# Editing a minibinder against a bacterial nucleotidyltransferase

The target is a putative bacterial nucleotidyltransferase, possibly just one domain of it, and the starting design is a 94-residue minibinder.

Target sequence: MLKSREQILGLIEQNRDTLKKFGVRRLGLFGSSARGEATSNSDLDFVVDLAEKSFDAYMDLKAYLEDLFGCRVDLVLADTIKPRLRPIIQRETVYASGL

Starting design: QNRRLTMEMTLLLSKAFIRYFDQFPDKSNEAVSAIQEAIKKNKGKKRIRLDVTVESEETLRQFLRIARHARRQNERDPGEEDVYEVIVRVRLKQ

Computed backbone of the complex, before any changes:
Amino acid sequence: MLKSREQILGLIEQNRDTLKKFGVRRLGLFGSSARGEATSNSDLDFVVDLAEKSFDAYMDLKAYLEDLFGCRVDLVLADTIKPRLRPIIQRETVYASGL
Amino acid sequence: QNRRLTMEMTLLLSKAFIRYFDQFPDKSNEAVSAIQEAIKKNKGKKRIRLDVTVESEETLRQFLRIARHARRQNERDPGEEDVYEVIVRVRLKQ
């Protein structure tokens, strides 16, 4: 069964202490899951504000989220979003609470 | 004395995985840098041999972590078409 946007955000919020240990300052859901257009094969798209921007920190967080949700995760660093795309992504992004 | 530690591994790296390296031009990750340079030097080849001598176990561990991350991504997206096979031989300098 597909998880709703609220279910996805709720699971993130339940695991906020672990996410803080990964250095997550903010985590937002965007893309088809945020718009309510996801299918059972859809990736989850997250934008993240990460305290340490290293390859290992990024890949470790991506792997953690993939294990948590049981599907592929596209993880986008907020600082790397091209200016042209930023309004589009920001408009649909819903941020988890408590981070 | 001539004692050397050598490890060989095969990395199956998709283009999507390699693009993650571009977000992190971090000189402190020597393994990422070495792989990027090998792919650039061998443009057009899908099977690449990379022989490196490293001065620290940390760099060897960097290669192992990359291998682990790549394997995980390939398991989650087995339909990825443009996969590079990078055969890495790492020699740890005494």
């Amino acid at each position: 069964m597909l998880k709703s946007r609220e279910q996805i955000l709720g699971l993130i919020e339940q695991n906020r202490d672990t996410l803080k240990k990964f250095g997550v300052r903010r985590l937002g859901l965007f893309g088809s899951s945020a718009r309510g257009e996801a299918t059972s094969n859809s990736d989850l798209d997250f934008v993240v504000d990460l305290a340490e921007k290293s390859f290992d920190a990024y890949m470790d967080l991506k792997a953690y989220l993939e294990d948590l949700f049981g599907c592929r995760v596209d993880l986008v660093l907020a600082d790397t979003i091209k200016p042209r795309l930023r309004p589009i992504i920001q408009r649909e992004t819903v941020y988890a609470s408590g981070l | 004395q001539n004692r050397r530690l050598t490890m060989e591994m095969t990395l199956l790296l998709s283009k999507a995985f390699i693009r993650y390296f571009d977000q992190f031009p971090d000189k402190s990750n020597e393994a990422v840098s070495a792989i990027q340079e090998a792919i650039k030097k061998n443009k057009g080849k899908k099977r690449i041999r990379l022989d490196v001598t490293v001065e620290s176990e940390e760099t060897l561990r960097q290669f192992l972590r990359i291998a682990r991350h790549a394997r995980r991504q390939n398991e989650r997206d087995p339909g990825e078409e443009d996969v590079y096979e990078v055969i890495v031989r790492v020699r740890l300098k005494q």

The binder sits against a mostly helical stretch of the target. Binder F17, Y20 and F21 in helix 1, F24 in the following loop and V32 in helix 2 gather around target F55, Y58 and M59. From helix 3, binder H69 touches target M59 and D60, while R65, R72 and R76 form salt bridges with target D56, E66 and D67. Binder D77 pairs with the target's own R72.

The structures and binding effects described here, however plausible, are computed and not measured. Each variant edits the binder and is compared with the parent sequence, the best design up to that point.

## R76W

For the R76W variant, predicted affinity declines sharply. In the parent sequence, this helix 3 arginine forms salt bridges with target E66 and D67 and hydrogen-bonds to the backbone of E66. With tryptophan, no reliable bound structure emerges. A bulky, neutral ring is probably a poor substitute for a flexible cation beside these carboxylates.

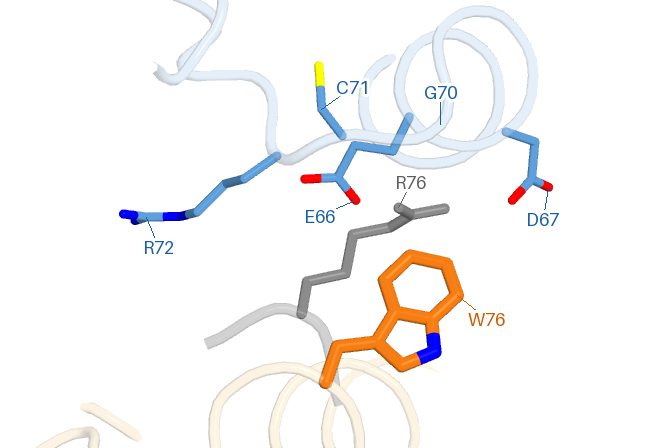
R76W laid onto the parent's pose near target E66, D67 and R72, with the old side chain gray, the new one orange and target residues blue. Only one of the repeated predictions is pictured each time, with dashes for its possible hydrogen bonds; the text goes by what most predictions agree on, which may be fewer bonds.

## R72L

Against the parent sequence, R72L is predicted to lose heavily on binding. Binder R72, in helix 3, lies against target A63 and pairs with D67. Leucine could in principle cover an alanine, but it cannot form a salt bridge, and the variant's placement on the target becomes uncertain.

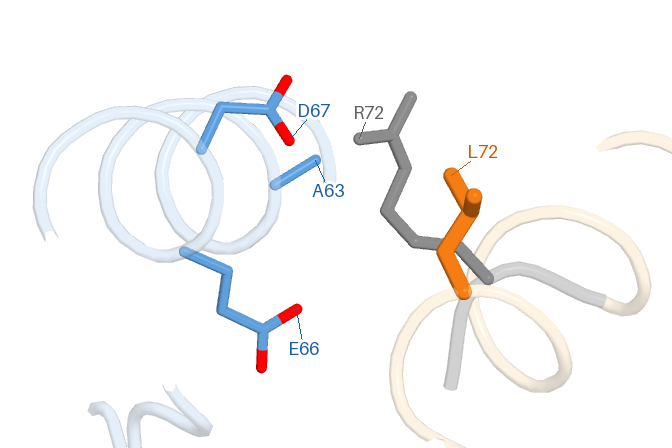
R72L beside target A63, E66 and D67.

## R72Y

Under R72Y, the modelled interaction is strongly disfavoured. Tyrosine offers more reach than leucine and a hydroxyl, yet again no dependable pose is found. Both replacements remove the charge that faces target D67, which suggests that this position needs more than bulk or a hydrogen-bond donor.

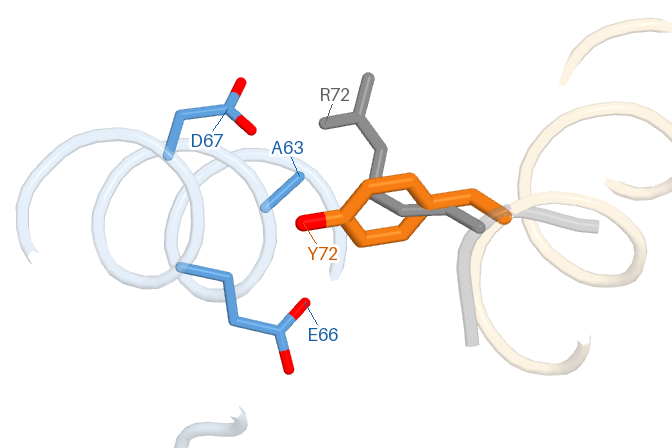
R72Y laid onto the parent's pose near target A63, E66 and D67.

## R65Y

The R65Y binder is expected to bind more weakly than the parent sequence. The helix 3 arginine forms a salt bridge with target D56. Tyrosine still touches D56 and hydrogen-bonds to target D60 instead. Elsewhere, binder Q23 gains hydrogen bonds to target Y58 and T80, while binder R76 loses its bond to the target E66 backbone. The new neutral bonds apparently do not repay the lost ion pair.

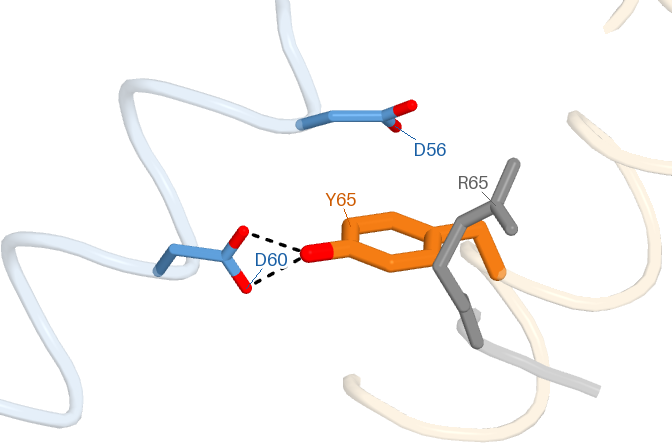
R65Y beside target D56 and D60.

## Q23Y

The sequence containing Q23Y is predicted to bind about as tightly as its parent. Binder Q23, in helix 1, only grazes target Y58, L77 and T80. Tyrosine settles more fully against Y58 and L77, a reasonable match for an aromatic ring, but the added contact brings no evident gain. Glutamine stays.

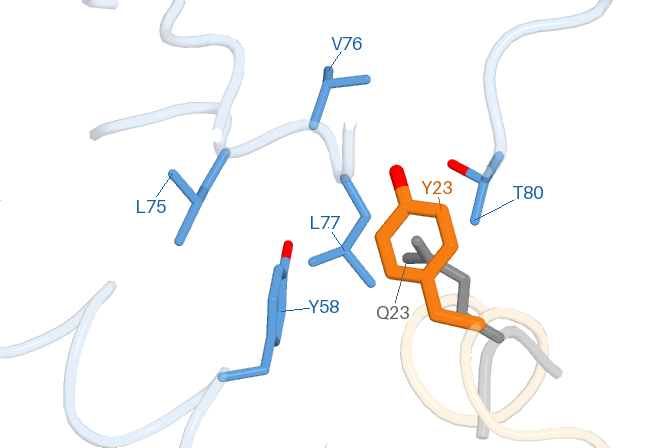
Q23Y near target Y58, L77 and T80.

## F24E

For F24E, computed affinity falls steeply. The loop phenylalanine nestles among target K53, S54, F55, Y58 and L77, and with glutamate the complex has no well-defined arrangement. Although a lysine is nearby, the site is largely nonpolar. The likely cost is both the loss of the ring and the burial of a carboxylate that prefers water.

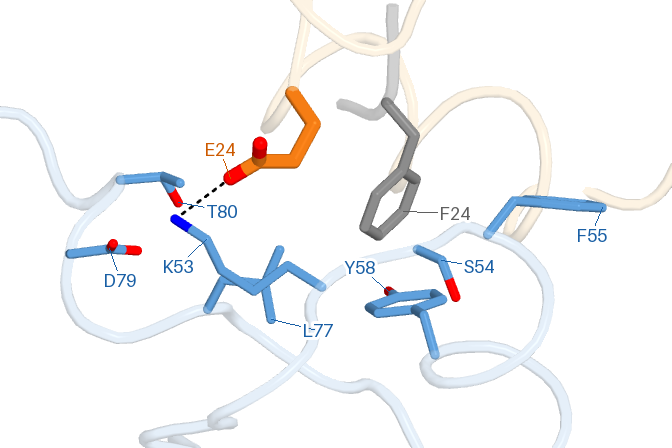
F24E among target K53, S54, F55, Y58 and L77.

## D77H

Compared with the parent sequence, D77H is predicted to win by a wide margin. The aspartate, in the loop after helix 3, forms a salt bridge with target R72. Histidine instead rests against that arginine and hydrogen-bonds to target E66. Removing a negative charge near E66 while supplying a hydrogen-bond partner may explain the gain.

The wider interface also shifts. Binder Q23 now hydrogen-bonds to target Y58 and lies against Y58 and L77. Binder H69 leaves target D60, and binder R76 loses its close contact and backbone bond with target E66. The benefit may therefore not be purely local. D77H is carried forward into the parent sequence.

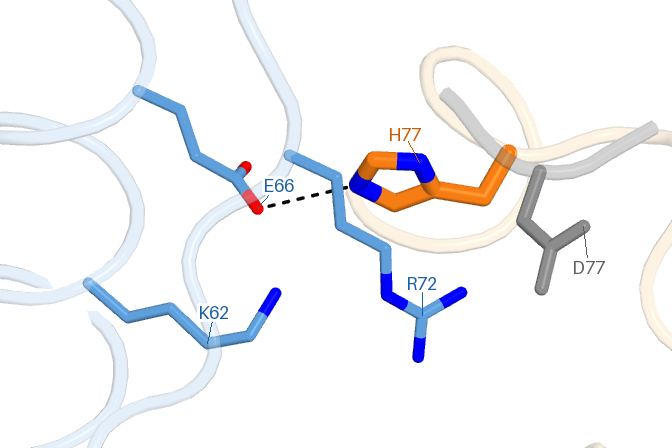
D77H near target K62, E66 and R72.

## Q73E

With Q73E, the predicted interaction is favoured. The helix 3 glutamine hydrogen-bonds to target K62. Glutamate, almost the same shape, turns that link into a salt bridge and also touches target M59. It lies close to the like-charged target E66, but attraction to the lysine seems to outweigh the repulsion. Q73E joins D77H in the parent sequence.

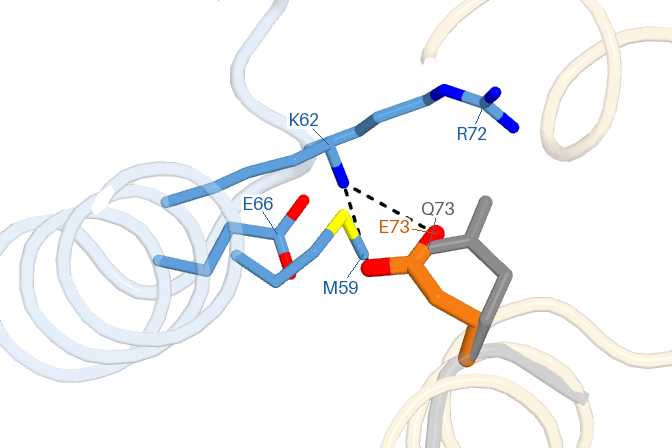
Q73E near target M59, K62 and E66.

## R68A

The R68A binder is modelled to bind about as strongly as the parent sequence. In the current parent, this helix 3 arginine forms a salt bridge with target D60, whereas alanine makes no lasting contact. Binder R72 also pairs with D60 in this parent, which may make R68 dispensable. With no gain, the edit is not kept.

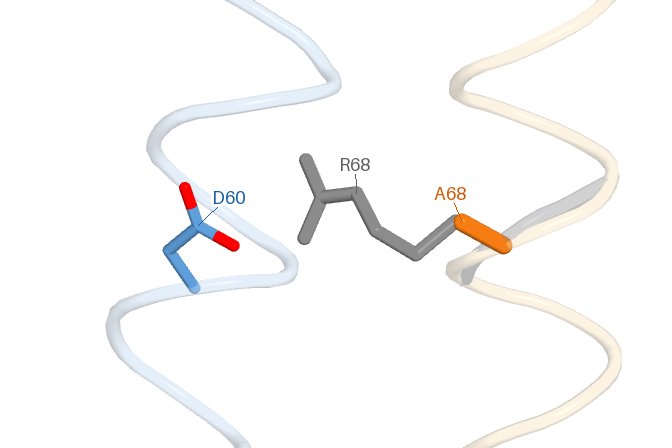
R68A beside target D60.

## V32I

The sequence containing V32I should, by prediction, hold the target with much the same tightness. Valine in helix 2 touches target F55, and isoleucine does likewise. Both are branched hydrocarbons suited to an aromatic neighbour, and the extra carbon finds no new partner. Valine remains.

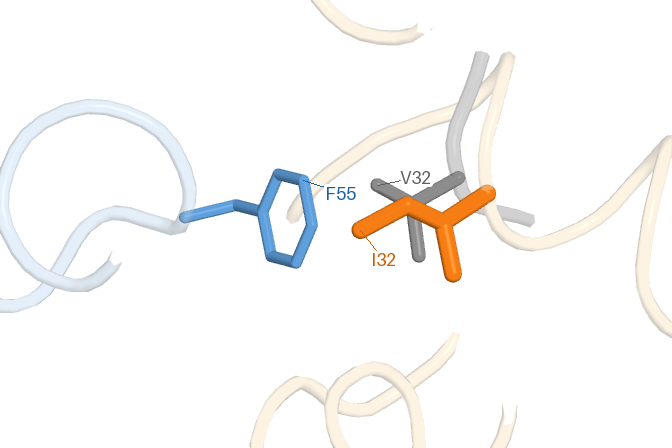
V32I beside target F55.

## H69N

For H69N, predicted affinity drops by a large amount. In the current parent, this helix 3 histidine lies against target F55 and M59 and hydrogen-bonds to target D56. Asparagine retains only the M59 contact, and binder Q23 also slips from its close fit against target Y58. Histidine seems to do double duty, offering a ring to the nonpolar patch and a nitrogen to the acid beside it. The smaller amide reproduces neither the F55 contact nor that bond.

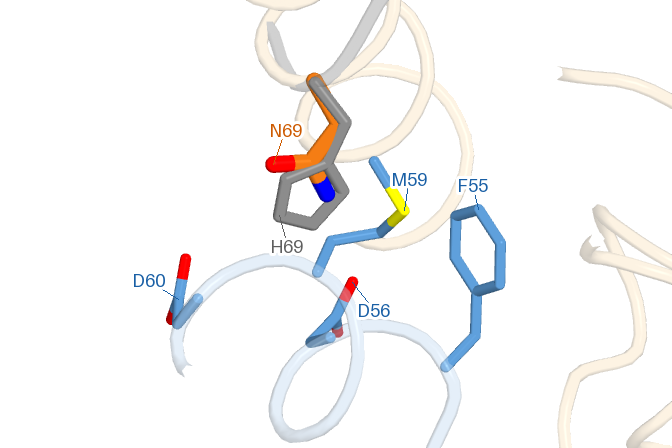
H69N among target F55, D56, M59 and D60.

## E75R

Against the parent sequence, E75R likely ties in computed binding. Neither glutamate nor arginine at this helix 3 position makes a persistent contact with the target. Positive charge appears to help only when it can reach an acidic partner, and the edit is set aside.

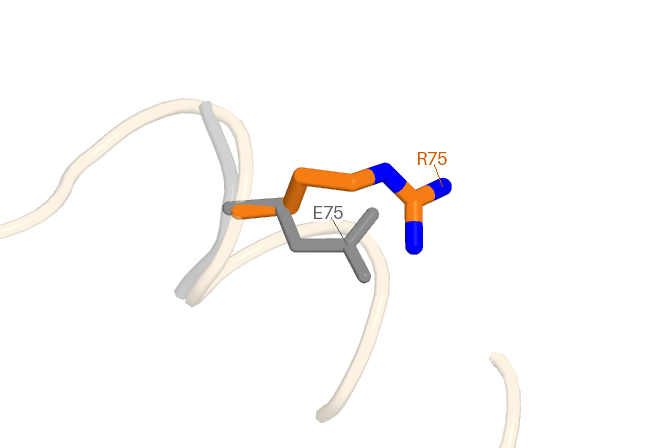
E75R, with no target residue close enough to be drawn.

## S33D

Under S33D, the modelled interaction is essentially unaffected. This helix 2 position is next in sequence to binder V32, yet neither serine nor aspartate engages the target. Consecutive side chains in a helix point in different directions, so the neighbour of an interface residue need not share its role. Serine stays.

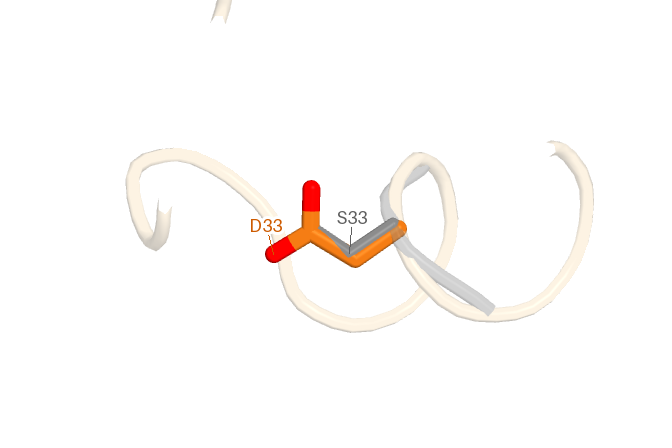
S33D, with no target residue close enough to be drawn.

## E80D

The E80D binder is expected to bind about as well as its parent. The loop glutamate forms a salt bridge with target R72, and the shorter aspartate preserves it. Flexibility in the loop or the arginine presumably absorbs the difference in reach. The parent sequence keeps glutamate.

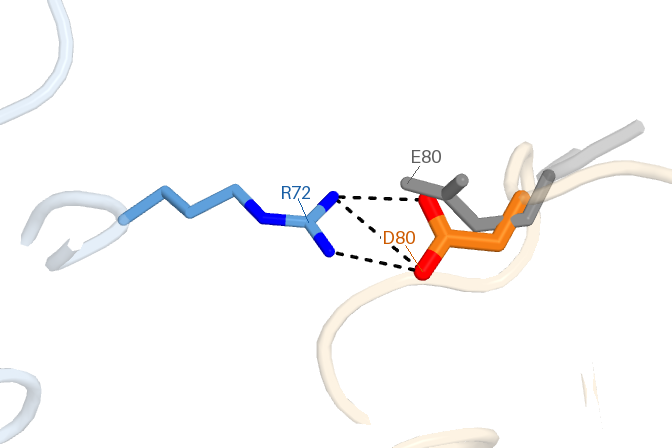
E80D beside target R72.

## Y20K

The sequence containing Y20K is predicted to bind with roughly unchanged tightness. The helix 1 tyrosine lies against target Y58, M59 and K62 and hydrogen-bonds to K62. Lysine covers the same residues, probably with its hydrocarbon stem, but loses the bond and brings a like charge near K62. Meanwhile binder E73 gains close contact with target K62, and binder Q23 loses it with target Y58. These changes may offset one another, though the contacts alone do not explain the tie. Tyrosine is retained.

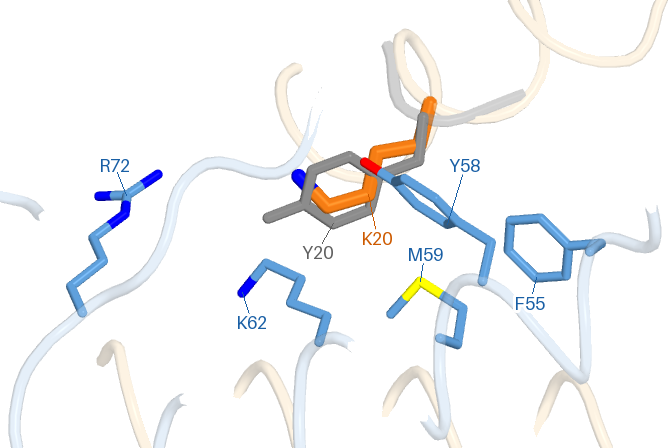
Y20K near target Y58, M59 and K62.

## V32L

For V32L, computed affinity holds about steady. Leucine touches target F55 just as valine does, and binder H77 picks up a hydrogen bond to target R72 without evident benefit. Together with V32I, this suggests that the position accepts several aliphatic shapes. The edit is not carried forward.

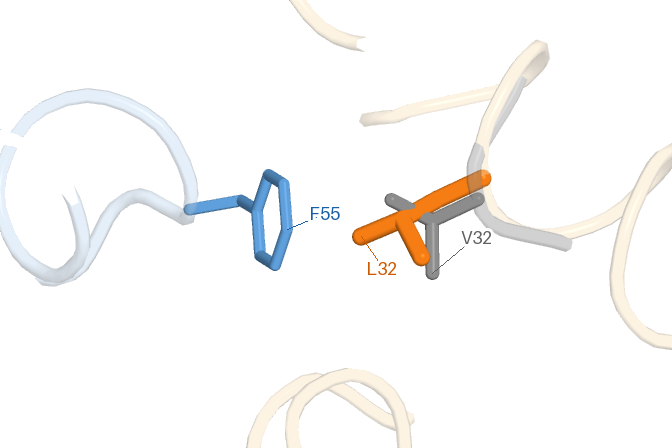
V32L beside target F55.

## The resulting design

The best design overall is D77H+Q73E. It is predicted to bind far better than the starting design, and its interface is modelled with confidence.

Final sequence: QNRRLTMEMTLLLSKAFIRYFDQFPDKSNEAVSAIQEAIKKNKGKKRIRLDVTVESEETLRQFLRIARHARRENERHPGEEDVYEVIVRVRLKQ

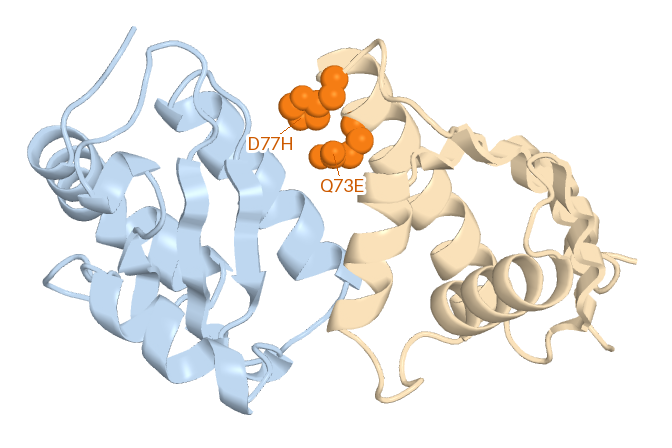
The whole final complex, with the target pale blue, the binder pale orange and the side chains that differ from the start as orange spheres.

## What this target wants from a binder

The predictions favour a nonpolar core over target F55, Y58 and M59, supplied by binder F17, Y20, F21, F24, V32 and I66. Position 24 favours its aromatic ring over an acid, and position 69 favours histidine, which links this core to target D56. Position 32 accepts valine, isoleucine or leucine, and position 20 tolerates lysine. F17, F21 and I66 are untested, so their role rests on modelled contacts alone.

Around the core, the predictions favour charges matched to particular partners. Binder R65, R72 and R76 face the target's acidic D56, D60, E66 and D67, and binder E73 meets target K62. At binder position 77, between target E66 and R72, histidine is preferred to aspartate, while either acid serves at position 80.

The edits to avoid, on these predictions, are replacing arginine 65, 72 or 76 with the bulky neutral residues tried, putting an acid at 24, and shrinking H69 to asparagine. Little change is expected from removing the salt bridge at 68, adding a ring at 23, or altering charge at 33 and 75, which do not engage the target.